The target is a DUF309 domain-containing protein from a Marinimicrobia bacterium.

Target sequence: MKLKSEILDKDDLIQEDLFLRGVKAFNERDFFEAHELWEELWSEYNLSDRIFVQGMIQAAVGFYHLFTDNLKGAKSLIQKSLNKLHNGSETIQWSKIHRNIDVEAFVKRLNICLEKLMVISDCSEFNLELVPSIVFTSKSNDG

Starting nanobody, numbered sequentially along the chain: EVQLVESGGGLVQAGGSLRLSCVASGITLDKGASAWYRQPPGNERDWVATILLGSIIYADSVKGRFTVSRDNAKNTLYLQMNSLEPEDTATYYCWDYKHRIWGQGTLVTVSS

Predicted structure:
């Protein structure tokens, strides 16, 4: 008697697959692919967390710009990503863990990246070890 | 006309070393980031390392064992692989971020 639940969840499975493939691409430093997968997710589905996904897209585009020698684009998109992921407050608008990833850690690293981007004059001056990886966690909530 | 050509793969015993090369033509490697990726048999492509002039970052699984370098005069990217393990068995690919092109790959087989 599992047929009904499998049919009901098909769109959710596709959406989850797009998100997770984007995370894999991002962590493999294929930022163009990450942005394409998440943009498909964002444009083709009605998401309750569209702003979060858009913030992730903008992070990917920011690092794509960094890796393709566009410092201005990198600064702009990382700032836009930060604005969406923590809504301009000192607290993250999203819970510290969202979609099973550690959003708090990711945002902290994006802030460090932006600070460094603001003080360099060329992309080759950027320390690539600062580029974040997205970390999954087994504790998506405490509630 | 734009091309990346990898070479230097082969069969090696665990604990051994190999040096891979990626020669670029039609583009200049030093104008953006370049990377090494690998695809284990029957698995998806995995990131190995990225170099942008002045900085290099490695995947955790290869850090301390692999070294990336670039010779701009030869327009060539290198991957020095030491302390090889069977899980390093894969086809290794060179990638250019700006032009979004792959080489044909070079097979590395590490036997136990």

All structures and binding outcomes here come from computed models of the complex, not from measurements.

Is S55T, in the binder's CDR2, predicted to raise binding?

It isn't; predicted binding falls far below that of the parent, here the starting design. The binder's Ser55 rests against target Leu128 and hydrogen-bonds to its backbone. Threonine keeps the hydroxyl but adds a methyl branch, which may crowd that close approach. The variant cannot be placed reliably on the target, so its own contacts are unknown.

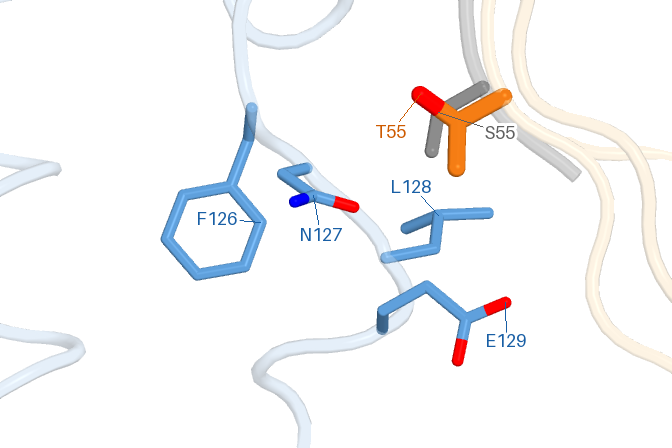
S55T near target Phe126, Asn127, Leu128 and Glu129, with the old side chain gray, the new one orange and target residues blue. These views use one predicted model apiece and draw its polar contacts as dashes; the text goes by what most predictions agree on, which may be fewer bonds.

Is the design with S55D and Y97A predicted to bind the target more strongly?

No, it appears to bind far more weakly, and no dependable model of the complex emerges. The binder's Tyr97, in CDR3, lies against target Phe67 and hydrogen-bonds to the backbone of target Arg29. Alanine has neither the ring nor the hydroxyl, and a charged aspartate cannot donate a hydrogen bond as serine does. Either substitution could be responsible.

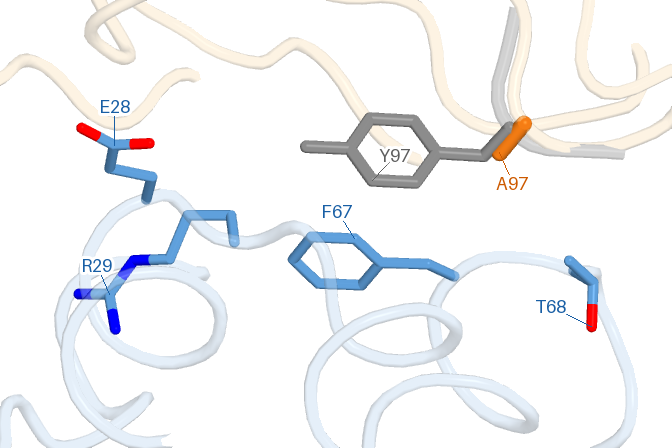
Y97A laid onto the parent's pose, near target Glu28, Arg29, Phe67 and Thr68.

With S55H and R100Q, is the design expected to bind less well than the parent?

Yes, less well in the prediction. Histidine at binder position 55 touches target Phe126, Asn127 and Leu128 but loses the backbone hydrogen bond. In CDR3, glutamine keeps arginine's contact with target Phe32, without the positive charge that can favor an aromatic neighbor. Both losses may matter, and the parent stays.

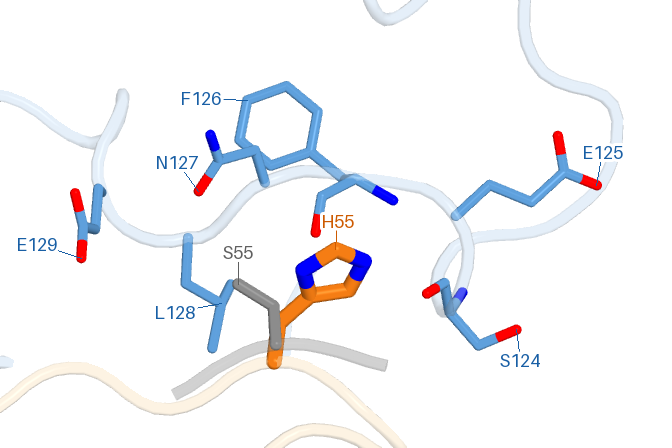
S55H beside the target stretch from Ser124 to Glu129.

Do L52S and I57S, both in CDR2, raise predicted binding?

They do, by a large margin, and this design becomes the parent. Binder Ile57 lies against target Leu128 and Glu129; serine keeps the leucine contact and hydrogen-bonds to the glutamate, plausibly a better match for a charged neighbor. At binder position 52, serine gives up leucine's packing on target Cys123 and Ser124 and only grazes Leu128. Elsewhere, binder Thr50 now meets target Leu128, and binder Lys63 forms a salt bridge with target Glu129. The gain belongs to the pair, since neither substitution is tested alone.

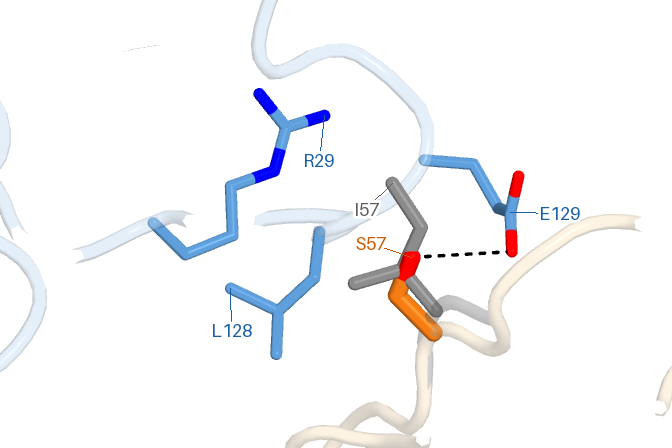
I57S with target Arg29, Leu128 and Glu129.

Is the variant carrying L53I and S55F predicted to bind more strongly?

No, it appears to bind more weakly. Isoleucine at binder position 53 touches target Ser124, as leucine does. Phenylalanine at 55 spreads along the target from Ser124 to Leu128 but cannot make serine's hydrogen bond. Broader contact seems a poor exchange for that bond, although L53I may share the blame.

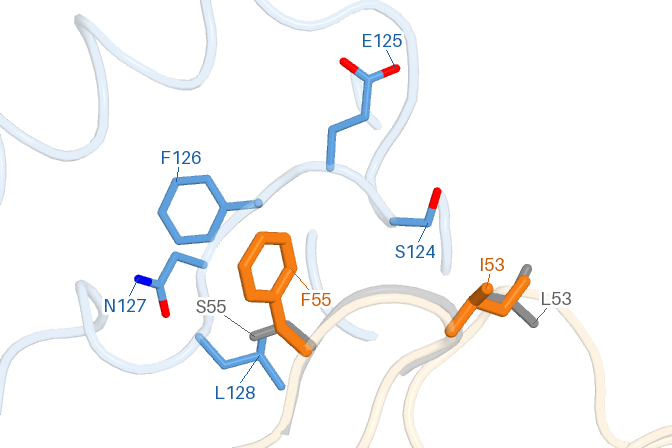
S55F and L53I along the target from Ser124 to Leu128.

Does the S55K design bind less well than the parent in the models?

Yes, far less well. The lysine lies against target Glu125, Phe126 and Leu128, but it forms no salt bridge with the glutamate and loses the hydrogen bond to the Leu128 backbone. As a lone substitution, it supports the inference that this spot suits a small, unbranched hydrogen-bonding side chain.

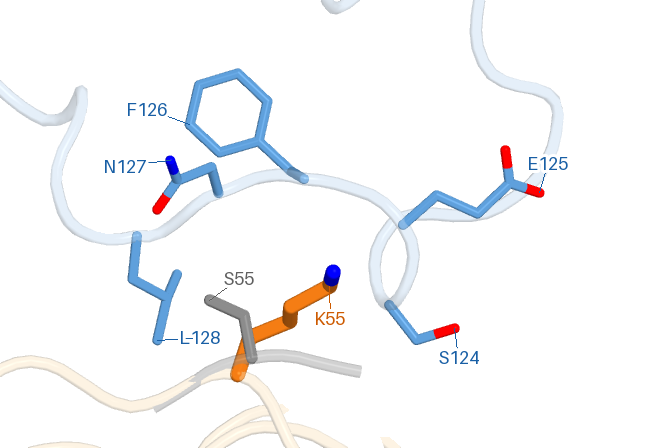
S55K beside target residues Ser124 through Leu128.

Are I56S and S57F together expected to raise binding?

They aren't; predicted binding drops sharply. Binder position 56 only brushes target Glu129 before and after. Phenylalanine at 57 reaches target Arg29, Phe67, Leu128 and Glu129, but the hydrogen bond to Glu129 disappears, as does the packing of binder Ser55 against target Leu128. The ring may be disturbing the fit of its own loop.

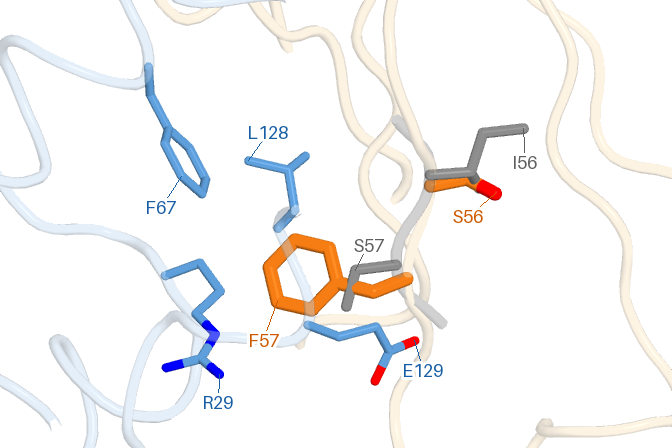
S57F and I56S with target Arg29, Phe67, Leu128 and Glu129.

Is the R100W design predicted to hold the target more tightly?

No, it appears to bind much more weakly. Tryptophan keeps the CDR3 contact with target Phe32 and adds target Tyr64. Across the interface, binder Ser55 gains a hydrogen bond to the backbone of target Phe126, while binder Lys63 loses its salt bridge to target Glu129. These mixed changes do not explain so large a drop; arginine's charge or flexibility may matter.

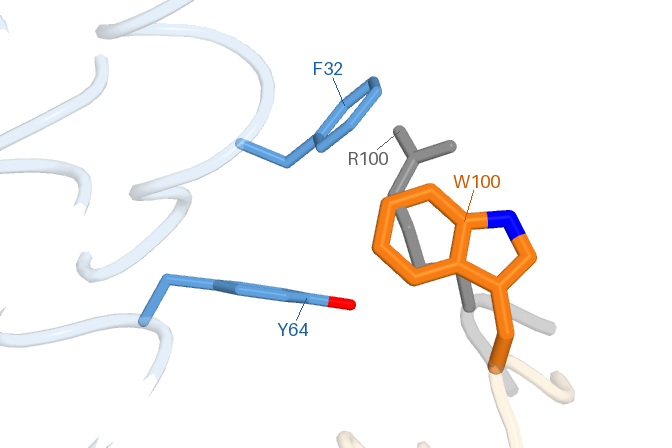
R100W with target Phe32 and Tyr64.

Is the design with I56T and S57R expected to bind less well than the parent?

Yes, predicted binding is far weaker, and the models give no trustworthy placement. In the parent, binder Ile56 hardly meets the target, so suspicion falls on position 57, though it is not isolated. Arginine could in principle pair with target Glu129, but may be too long for the space serine occupies beside target Leu128.

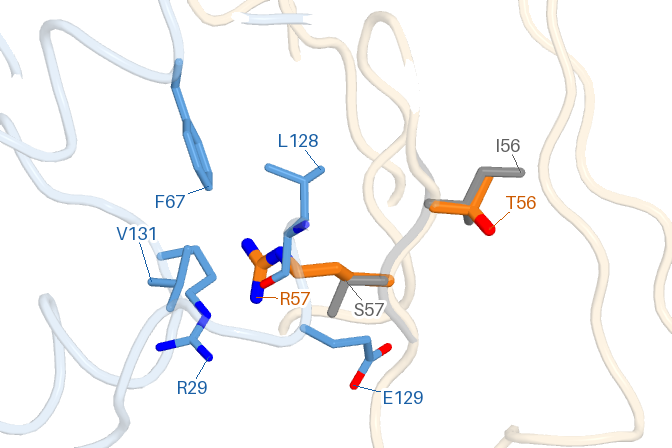
S57R and I56T laid onto the parent's pose, near target Arg29, Phe67, Leu128, Glu129 and Val131.

Does combining K31R with R100D raise predicted binding?

It doesn't; it lowers it greatly, leaving the bound arrangement uncertain. The parent's Lys31, in CDR1, touches target Asp69 and forms a salt bridge with target Asp122, and arginine preserves its charge. R100D is more drastic, putting a short, negative side chain where a long, positive one meets target Phe32. This design alone cannot separate their effects.

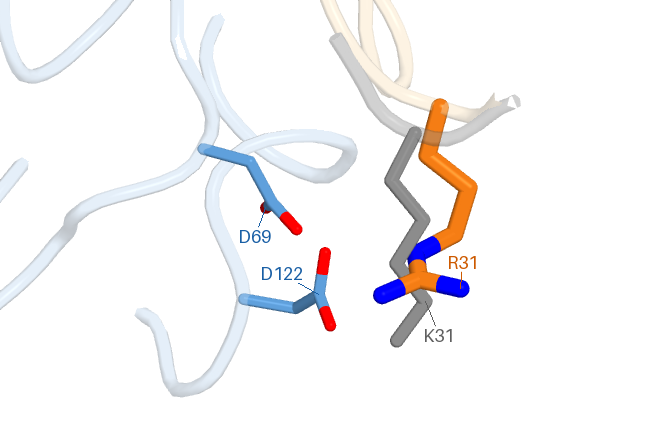
K31R laid onto the parent's pose, near target Asp69 and Asp122.

Is the variant with G32S and T50S predicted to bind more strongly?

No, it appears comparable, and neither substitution is kept. Binder position 32 stays at the fringe, near target Phe67 and Asp69. Without its methyl group, position 50 only skims target Phe67, Leu128 and Arg29. Binder Ser52 gains packing on target Leu128 and binder Ser55 bonds to the backbone of target Phe126, while binder Lys63 loses its salt bridge. The gains and losses may cancel.

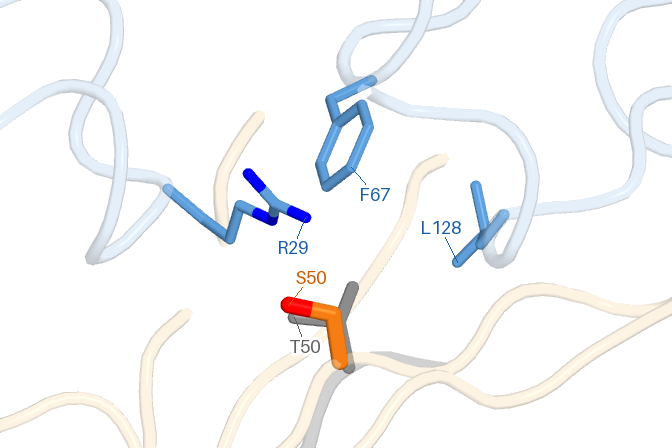
T50S with target Arg29, Phe67 and Leu128.

Is the L53G design modelled as binding less well than the parent?

No, it is predicted to bind better, and it becomes the new parent. The binder's Leu53 leans on target Ser124, which glycine scarcely reaches, but neighboring binder Ser52 now settles against target Leu128. Removing bulk, or freeing the backbone, may let CDR2 sit more comfortably on the target.

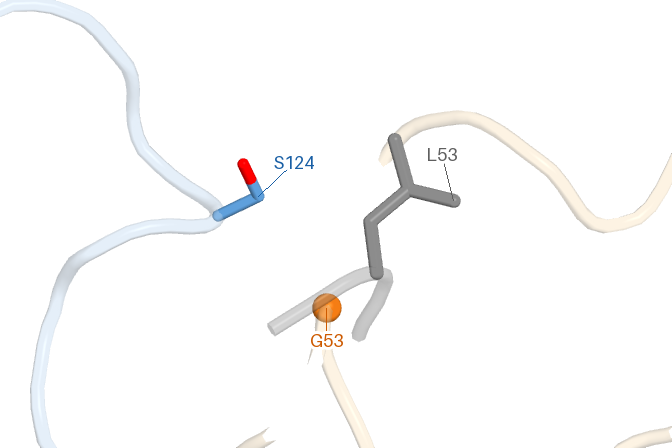
L53G beside target Ser124.

Does K31R on its own raise predicted binding?

It doesn't; predicted binding is flat, and lysine stays. In this parent, binder Lys31 only grazes target Asp69, and arginine finds no consistent partner. That tolerance points to R100D as the likelier cause of the earlier pair's decline, although the parents differ.

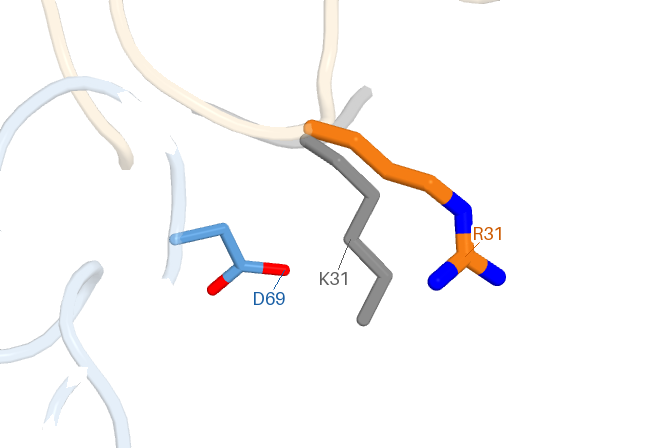
K31R near target Asp69.

Is the S57T design predicted to bind the target more strongly?

No, it appears about equal, so serine remains. In the current parent, binder Ser57 touches target Leu128 but no longer shows the hydrogen bond to target Glu129. Threonine makes both contacts without a clear benefit, suggesting that a small polar side chain matters more here than that particular bond.

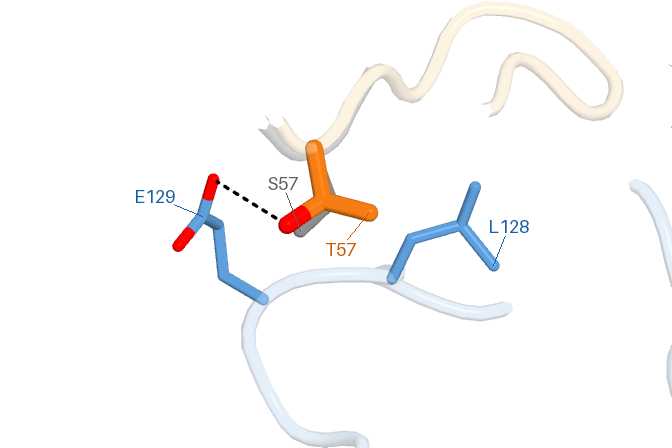
S57T with target Leu128 and Glu129.

With S52L and K98L, is the design expected to bind less well than the parent?

No, it is predicted to bind better, and both substitutions are kept. The restored binder Leu52 reaches beyond target Leu128 to Leu66, Cys123 and Ser124, a largely nonpolar patch. In CDR3, Leu98 rests on target Thr68, which lysine hardly touches. Binder Tyr37 loses a hydrogen bond to the backbone of target Arg29, and binder Tyr97 loses its packing on that residue. The added nonpolar contact probably outweighs these losses, but neither leucine can be credited separately.

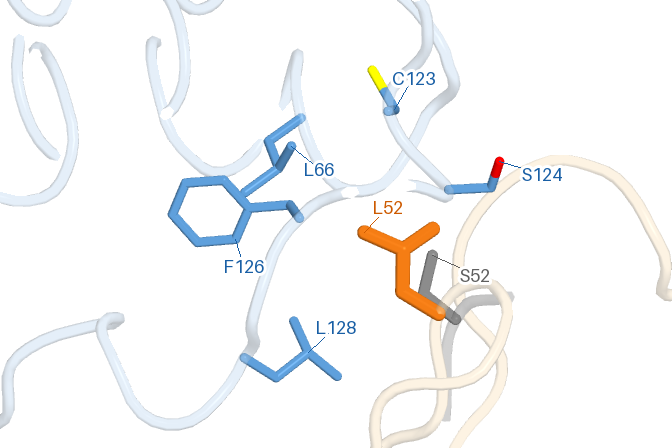
S52L with target Leu66, Cys123, Ser124, Phe126 and Leu128.

Which design is best overall?

It is this last one, which differs from the start by L53G, I57S and K98L. It is predicted to bind far better than the starting nanobody, with a confidently modelled interface.

Final sequence: EVQLVESGGGLVQAGGSLRLSCVASGITLDKGASAWYRQPPGNERDWVATILGGSISYADSVKGRFTVSRDNAKNTLYLQMNSLEPEDTATYYCWDYLHRIWGQGTLVTVSS

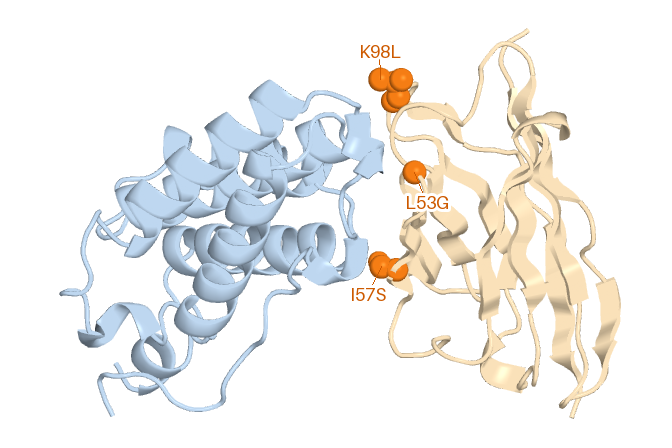
The whole final complex, with the target pale blue, the binder pale orange and side chains that differ from the start as orange spheres.

What does this target want from a binder?

The predictions favor a close fit around target Phe67 and Leu128. Binder Ala33, Thr50 and Tyr97 gather on Phe67, with Ala33 bonding to it backbone to backbone. Binder Thr50, Leu52, Ser55 and Ser57 surround Leu128. Alongside, binder Tyr37 and Tyr97 hydrogen-bond to the backbones of target Glu28 and Arg29 respectively, and binder Trp47 lies against both, though none of these aromatics is tested alone.

In CDR2, the models favor serine at 55 for its bond to the target backbone, serine or threonine at 57, and glycine over leucine at 53, while 50 appears to tolerate serine. With glycine at 53 and serine at 57, leucines at binder positions 52 and 98 are favored as a pair. Arginine remains the best of the residues tried at binder position 100, against target Phe32.

The predictions disfavor every design that replaces binder Ser55, Tyr97 or Arg100, or puts phenylalanine or arginine at 57, though several of these changes come only in pairs. They also caution against adding bulk simply to touch more of the target: designs with larger rings at 55, 57 or 100 reach further yet are all predicted to bind more weakly.